Swap by Swap on a DUF4364 Domain: A Minibinder's Interface Explored

The target is a DUF4364 domain-containing protein, and the binder is a 67-residue minibinder.

Target sequence: MQAQLKDKNDIKIFILYLMRHVGRPLDFVSINDIVVQDGYVGYFDFVECFAELLEAGNIEEMAGEGKEGDEIYRVTEQGAYVVDTLDSRIINNIKEKSLKSALRLLSFKERGAKVKFDFCTLKNGRFEADCVISEKDEEIMHVTLTLESANQLEKIRHNFYDKPEVVYRGILAVLTGEVNYLID

Starting binder sequence: NRRLSILEIILRKIQKMLDKYRERVKEAEDDGFVNEAAAERVRQAERMMKFFQAKYEKQEKIYKENQ

Predicted starting complex, target first:
Amino acid sequence: MQAQLKDKNDIKIFILYLMRHVGRPLDFVSINDIVVQDGYVGYFDFVECFAELLEAGNIEEMAGEGKEGDEIYRVTEQGAYVVDTLDSRIINNIKEKSLKSALRLLSFKERGAKVKFDFCTLKNGRFEADCVISEKDEEIMHVTLTLESANQLEKIRHNFYDKPEVVYRGILAVLTGEVNYLID
Amino acid sequence: NRRLSILEIILRKIQKMLDKYRERVKEAEDDGFVNEAAAERVRQAERMMKFFQAKYEKQEKIYKENQ
């Protein structure tokens, strides 16, 4: 587990960095997801820093096409100056890993991916689980597993709903023989 | 008041997060399972909601007193 950023200024620079380098405006939920997914920033700290970045004028809501409740945000010129001047305060490994993770997550969401998990109990007391990912109503992954225990079923279900992009990439890497993506 | 407007935006965003995670919890319950990650995110969103609601009320009081 990576060490969390503790300084609110560093957290704000990190938020600005991701928003600026992703290269497109994002809705609040997407910003939250890319900022917290790798564990460097907690949810509460994110919301506090996001509010302060708005108040300071470092980020802004884009007028126009954001639907009410789905407003999108961008880094202002002021915010861009802040992060371009100060992003060296965050070590390069954190920046590189987090930007790669952010781009992967946003690519997965942009394709319109949805997840579904179903199961049934088999006669022998085992479980059959179905893990499905769809893009725009077209299935791109359907994995059926026979499982020995309810505990295992729950762990798989939990992980699949929590990190579906990682599950999808992991399965793809194994099946294509690129298991080096799974070393960690 | 700009500060009040920002707090209204934040509360609306937290509510949307809360609704999203509550739906995930319900989906798990309908399938006979507990989604602990979603449940924890619900608890976090509820704490954030309470915190920012209190902050809004304090700011609203200050604004009315200074009018």
């Amino acid at each position: 587990m990576q060490a969390q950023l503790k300084d609110k200024n560093d957290i704000k620079i990190f938020i600005l960095y991701l928003m600026r380098h992703v290269g497109r405006p994002l809705d609040f939920v997407s910003i939250n997801d890319i900022v917290v997914q790798d564990g460097y920033v907690g949810y509460f700290d994110f919301v506090e820093c996001f509010a302060e970045l708005l108040e300071a004028g470092n980020i802004e809501e884009m007028a126009g096409e954001g639907k009410e409740g789905d407003e999108i945000y961008r880094v202002t010129e002021q915010g861009a100056y802040v992060v371009d001047t100060l992003d060296s305060r965050i070590i390069n490994n954190i920046k590189e890993k987090s930007l790669k993770s952010a781009l992967r997550l946003l690519s997965f969401k942009e394709r319109g991916a949805k997840v579904k998990f179903d199961f049934c109990t088999l006669k022998n007391g085992r479980f059959e689980a179905d893990c499905v990912i769809s893009e725009k109503d077209e299935e791109i992954m359907h994995v059926t597993l026979t499982l020995e225990s309810a505990n295992q079923l729950e762990k798989i279900r939990h992980n699949f709903y929590d990190k579906p992009e990682v599950v999808y990439r992991g399965i793809l890497a194994v099946l294509t023989g690129e298991v080096n993506y799974l070393i960690d | 008041n700009r500060r009040l407007s920002i707090l209204e935006i934040i509360l609306r965003k937290i509510q949307k997060m809360l609704d999203k995670y509550r739906e995930r919890v319900k989906e798990a319950e309908d399938d006979g399972f507990v989604n602990e990650a979603a449940a924890e995110r619900v608890r976090q969103a509820e704490r954030m909601m309470k915190f920012f609601q209190a902050k809004y009320e304090k700011q609203e009081k200050i604004y009315k007193e200074n009018q």

Every structure and every outcome below was computed, not measured, so "better" and "worse" describe predicted changes in binding.

Round 1. Three swaps went in together: K13→W on the binder's first helix, with R41→I and M48→V on its second. The calculation put this variant level with the starting design, so the start remained the best design so far. K13 had packed on the target's F28 and Y73 and formed a salt bridge with its E71. W13 gave up that charge pairing but covered more of the target: F28, F50, A51, L54 and Y73, with a hydrogen bond to Y73. V48 kept Y43 and F44 but lost V47, and I41 touched nothing steadily. The binder also shifted, and R3 lost its salt bridge with the target's E55. Gains and losses may simply have offset each other.

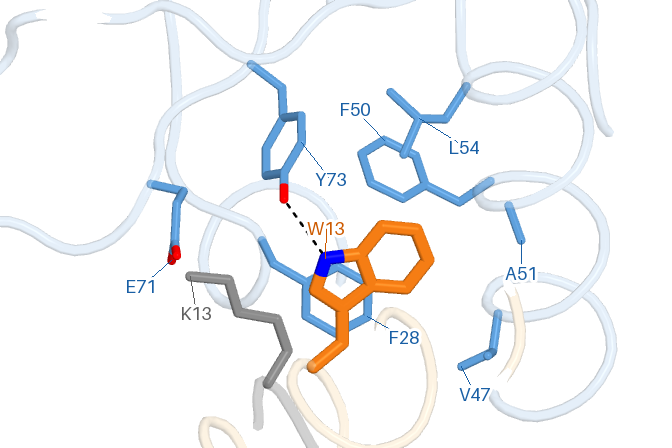
K13→W with target residues F28, V47, F50, A51, L54, E71 and Y73; the old side chain is gray, the new one orange and the target blue. Only one of the repeated predictions is pictured each time, with dashes for its possible hydrogen bonds; the text goes by what most predictions agree on, which may be fewer bonds.

Round 2. One swap was made, I6→V, on the first helix. It was favored by the calculation and became the best design so far. I6 had packed on the target's L54 and E55. V6, one carbon smaller, kept both neighbors and also reached A51. A plausible reading is that this greasy patch suits a compact hydrophobic side chain, and that the shorter valine gives up little there.

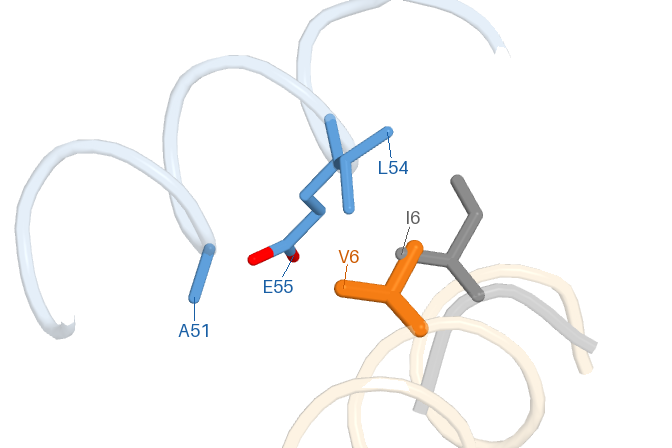
I6→V beside target residues A51, L54 and E55.

Round 3. Two swaps on the second helix were combined: R41→T and M48→W. The pair was predicted to bind far more weakly, and the best design so far stayed as it was. Before the change, R41 formed a salt bridge with the target's D162, while M48 packed on Y43, F44 and V47. The variant had no reliable predicted placement on the target, so its new contacts can't be read. Threonine carries no charge to pair with D162, which may be part of the problem, but the bulky tryptophan arrived at the same time and the two effects can't be separated.

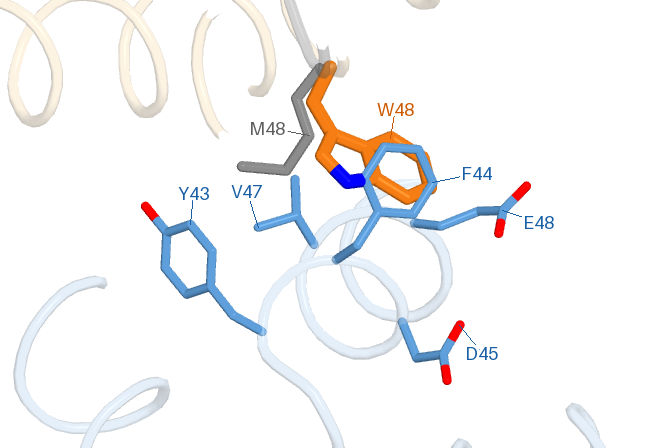
M48→W, with the variant laid onto the earlier design's pose, near target residues Y43, F44, D45, V47 and E48.

Round 4. Two swaps on the first helix were tried together: R2→A near its start and D31→M near its end. This was a far poorer predicted binder, and it was not carried forward. R2's side chain had made a hydrogen bond to the backbone of the target's E55, and D31 had paired with the target's R157. Again the variant could not be placed dependably. Neither alanine nor methionine can replace the polar contact that was removed, so losing both anchors is a reasonable suspect, though the round doesn't show which mattered more.

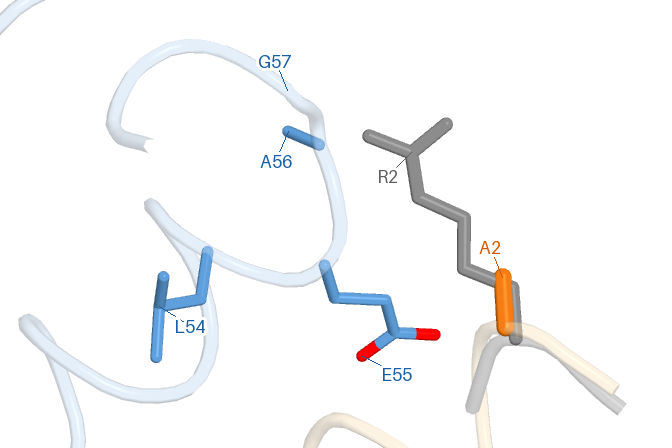
R2→A, with the variant laid onto the earlier design's pose, near target residues L54, E55, A56 and G57.

Round 5. A single swap, M17→Y, was made in the middle of the first helix. It was disfavored by the calculation, so M17 stayed. The methionine had packed on the target's F28 and Y43; the tyrosine kept Y43 but lost F28. With only one residue changed, the result belongs to this swap, at least in this version of the binder. The lost hydrophobic contact with F28 probably contributed.

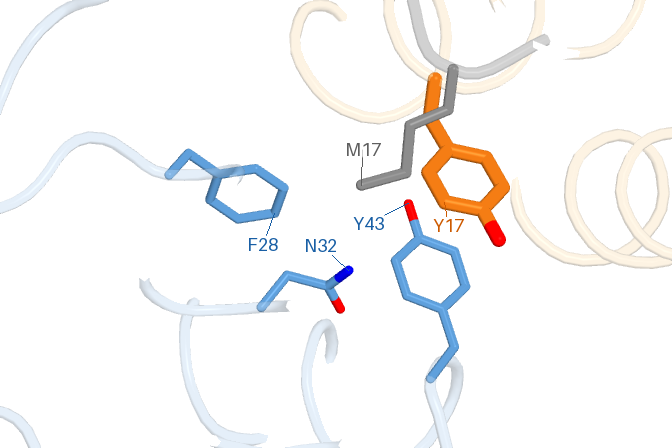
M17→Y with target residues F28, N32 and Y43.

Round 6. Three swaps were combined: I10→V and K13→A on the first helix, and F33→Y in the loop between the helices. The combination was predicted to bind more tightly and became the best design so far. V10 still packed on the target's A51. A13 kept F28 but dropped Y73 and the salt bridge with E71. Y33 exchanged packing on F119 and E154 for a hydrogen bond to D118 and packing on R157. The binder settled into a shifted pose in which I9 reached E61 and Y73, and R12 paired with E61. That new charge pairing may help make up for the one K13 lost, but no single swap can claim the gain.

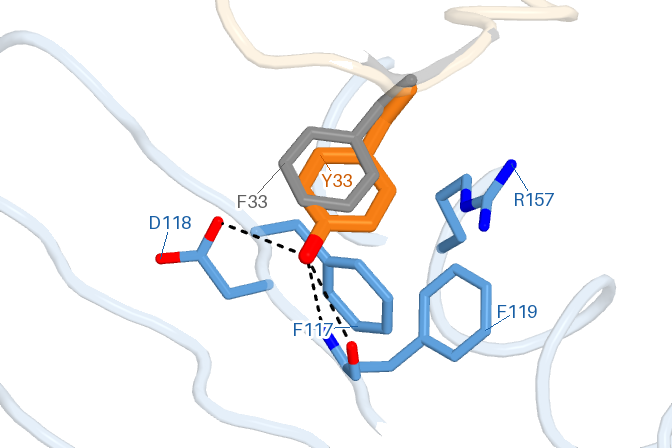
F33→Y, with the old binder laid onto the new pose, near target residues F117, D118, F119 and R157.

Round 7. The next three swaps were I9→N and K16→H on the first helix, and N35→F in the loop. Together they made a far poorer predicted binder, and the best design so far was unchanged. I9 had packed on the target's L54, E61 and Y73. N9 made hydrogen bonds to E61 and Y73 but no longer touched L54. H16 replaced a salt bridge with E71 by a hydrogen bond, and F35 packed on Y161 just as N35 had. Swapping a greasy side chain for a polar one beside L54 is a likely cost, though three changes were made at once.

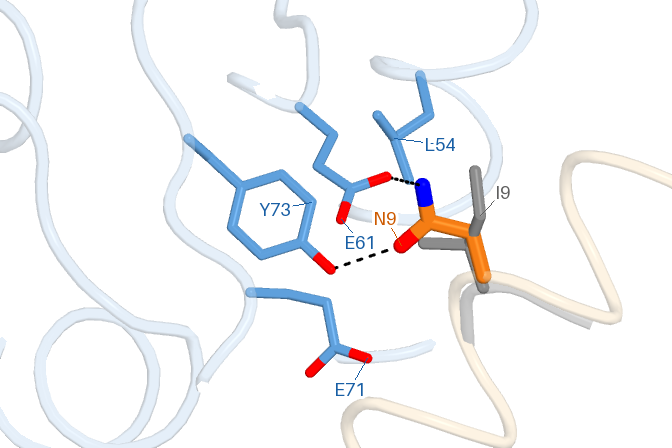
I9→N with target residues L54, E61, E71 and Y73.

Round 8. Position 9 was changed again, this time alone: I9→R. The calculation disfavored it strongly, and I9 was kept. The arginine formed a salt bridge with the target's E61, but the packing on L54 and Y73 disappeared. Farther away, the binder's A37 also lost its contact with D162. Because this was the only swap, the outcome can be pinned on it: here, one new charge pair apparently did not repay the lost hydrophobic packing.

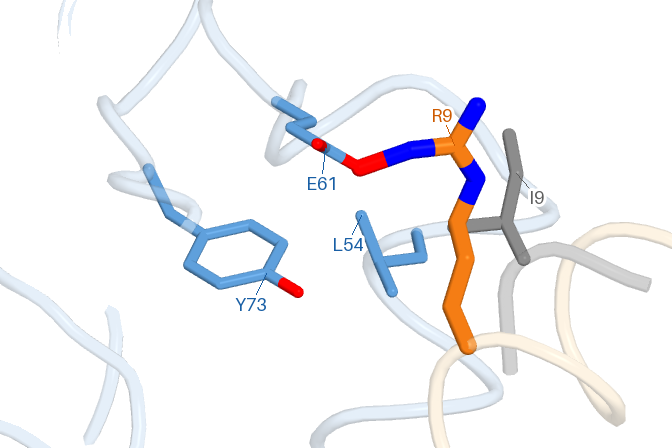
I9→R with target residues L54, E61 and Y73.

Round 9. Three swaps were made: V6→R and Y21→P on the first helix, and M48→F on the second. The variant was predicted to bind far more weakly and was set aside. V6 had packed on the target's A51, L54 and E55, M48 on Y43, F44 and V47, and Y21 had only slight contact with N32 and D33. No trustworthy pose emerged for the variant. Proline tends to disrupt helices, which may have hurt, but the charged arginine and the larger phenylalanine are confounded with it.

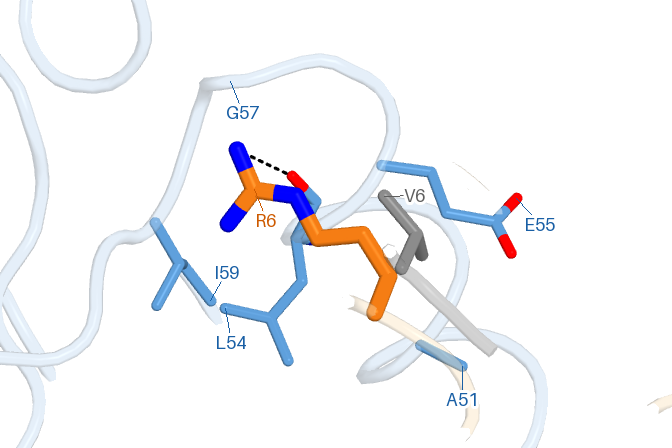
V6→R near target residues A51, L54, E55, G57 and I59.

Round 10. This round paired A13→V on the first helix with N35→L in the loop. The pair was a poorer predicted binder, so the best design so far held its place. V13 packed on the target's F28, as A13 had. L35 moved from Y161 to H158, and I9 lost its contact with E61. These are small changes, and they don't clearly explain the result or show which swap was responsible.

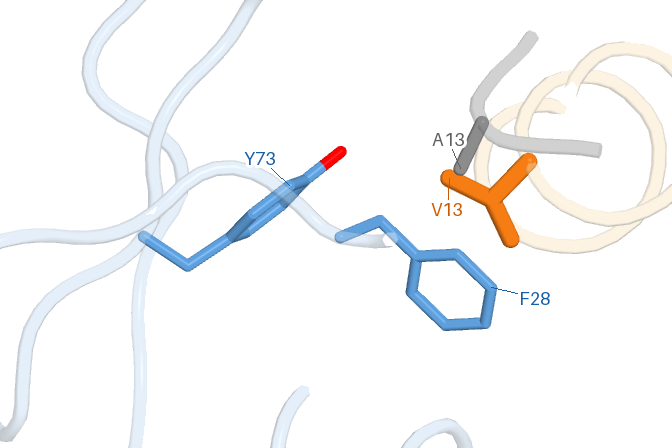
A13→V with target residues F28 and Y73.

Round 11. Two first-helix swaps were combined: R2→H and M17→Y. They were favored by the calculation, and the result became the best design so far. H2 kept a side-chain hydrogen bond to the backbone of the target's E55 and added packing on E55, while giving up the bond to L54's backbone. Y17 packed on F28, V29, N32 and Y43, one residue more than M17 had reached. In round 5 the same tyrosine lost F28; here it kept it. That difference may be why it was tolerated this time, although R2→H came along with it and could account for the gain.

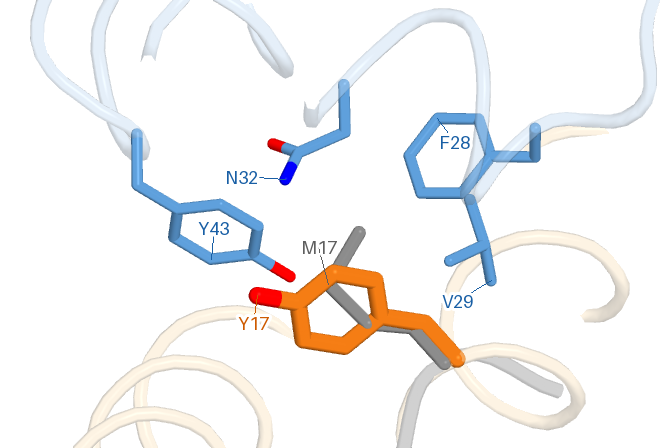
M17→Y with target residues F28, V29, N32 and Y43.

Round 12. Two swaps were made on the second helix: R47→E and F51→K. This variant was predicted to bind more tightly, and it became the best design so far. E47 packed on the target's F44, as R47 had. F51 had packed on E48, whereas K51 made only slight contact with it. The contacts alone would not forecast an improvement. Perhaps a phenylalanine with so little to pack against was no great loss, but the round can't divide the credit between the two positions.

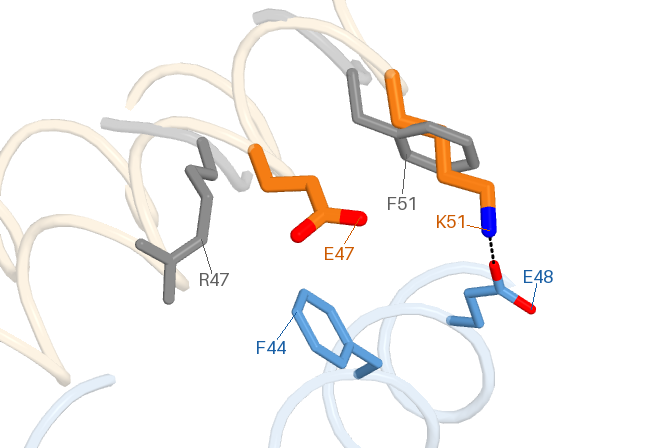
R47→E and F51→K with target residues F44 and E48.

Round 13. K20→E on the first helix was paired with M48→L on the second. The calculation disfavored the pair, and neither swap was kept. K20 had packed on the target's V29 despite sitting near K109, which carries the same charge. E20 removed that clash of charges but had little contact with V29. L48 touched the same three residues as M48: Y43, F44 and V47. Elsewhere, R41 lost its salt bridge with D162, a loss that may have weighed on the result.

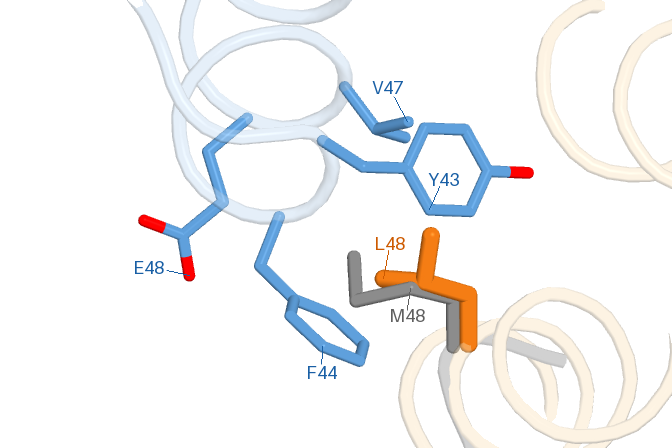
M48→L with target residues Y43, F44, V47 and E48.

Round 14. Two more first-helix swaps were tested: R12→Y and K20→R. The variant was predicted to bind far more weakly, leaving the best design so far in place. R12 had formed salt bridges with the target's E61 and E71, and K20 had packed on V29. The model offered no dependable pose to compare. Tyrosine lacks the positive charge that paired with those two acids, which is the likelier trouble, since K20→R keeps its charge. Still, the swaps were not tested apart.

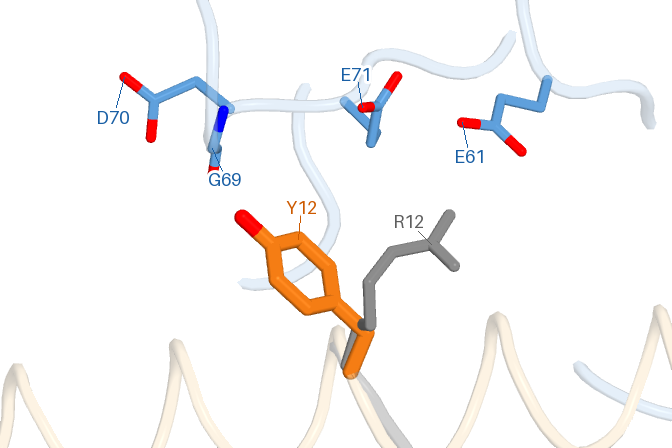
R12→Y near target residues E61, G69, D70 and E71.

Round 15. Three swaps came together: I9→V and V10→I on the first helix, and E47→A on the second. The outcome was a poorer predicted binder, and all three were dropped. V9 kept the target's E61 and Y73 but lost L54. I10 gained V47 and F50 while holding A51, and A47 stayed on F44. The shorter side chain at position 9 may have cost useful packing on L54, while the extra contacts at position 10 did not rescue the combination.

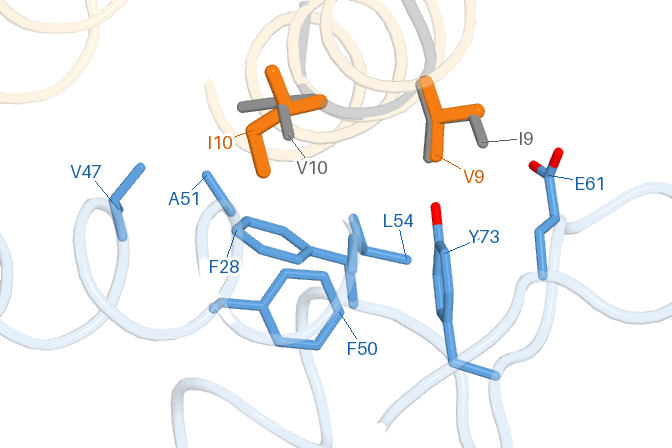
I9→V and V10→I with target residues F28, V47, F50, A51, L54, E61 and Y73.

Round 16. The swaps were E29→P on the first helix, with Q44→E and M48→L on the second. The trio was predicted to bind more weakly and was not carried forward. On contacts alone it looked healthy: P29 packed on the target's Y161, where E29 had touched nothing steadily, and E44 and L48 kept their predecessors' neighbors. D31 paired with R157, and A37 gained a backbone hydrogen bond to H158. The interface therefore doesn't explain the drop; a proline straining the helix is one possibility.

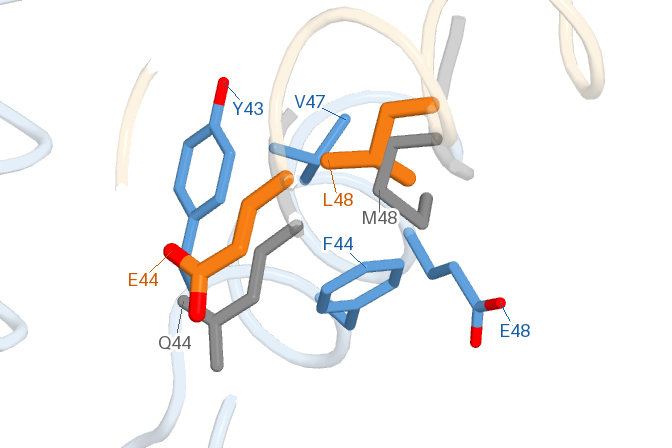
Q44→E and M48→L with target residues Y43, F44, V47 and E48.

Round 17. Two first-helix swaps were combined: H2→N and A13→V. The calculation disfavored them strongly, and the best design so far stood. H2 had bonded to the backbone of the target's E55 and packed on that residue; N2 made only slight contact with it. V13 packed on F28 and added Y73. Losing the hold on E55 is the most visible damage, though A13→V may have contributed too.

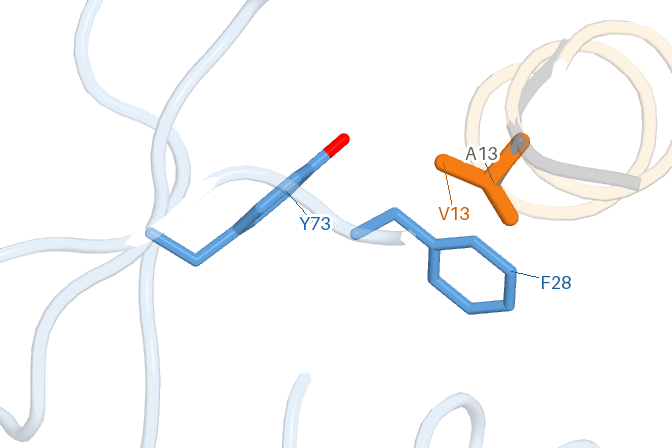
A13→V with target residues F28 and Y73.

The overall best is therefore the design from round 12, predicted to bind far more tightly than the starting one. It carries R2→H, I6→V, I10→V, K13→A, M17→Y, F33→Y, R47→E and F51→K.

Final binder sequence: NHRLSVLEIVLRAIQKYLDKYRERVKEAEDDGYVNEAAAERVRQAEEMMKKFQAKYEKQEKIYKENQ

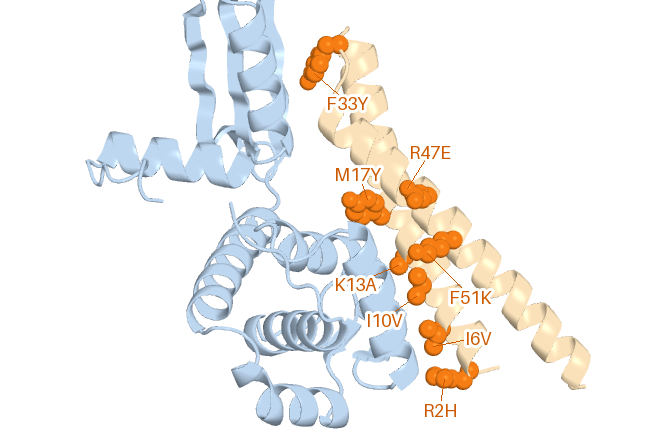
The whole final complex, with the target pale blue, the binder pale orange, and the side chains that differ from the start shown as orange spheres.

What this target wants from a binder

The predictions favor a first helix that is greasy on one face and positively charged where it meets the target's acids. Position 9 is the clearest case: isoleucine packs on L54, E61 and Y73, and arginine alone was strongly disfavored. Asparagine and valine also fared worse there, though in combinations. Position 6 favors a compact hydrophobic residue, with valine beating isoleucine in a clean test. At position 10, valine appears in the winning design and a return to isoleucine sat in a losing trio, so the preference is only suggestive.

Position 13, against F28, seems to do well with small alanine; valine there was in two losing pairs. Position 17 can use tyrosine against F28, V29, N32 and Y43, but it depends on the surrounding design, since the same swap lost in an earlier version. Position 2 should probably keep a side chain able to bond to E55's backbone: histidine does so in the final design, while alanine and asparagine appeared in much weaker combinations.

For charge, R12 and K16 face E61, D70 and E71, R3 pairs with E55, and R41 pairs with D162. The predictions favor keeping these positive, although R3 was never varied and the others were changed only alongside other swaps.

On the second helix, methionine at 48 fills the space by Y43, F44 and V47. Valine, leucine, phenylalanine and tryptophan never improved on it, always in combinations. Positions 47 and 51 accept charged residues in the final design.

What to avoid, on these predictions, is putting polar or charged groups into the greasy patch around L54, giving up the positive charges that face the acids, and placing proline in the first helix, which appeared only in losing combinations. Extra contacts alone are a poor guide: several variants gained them and were still predicted to bind more weakly.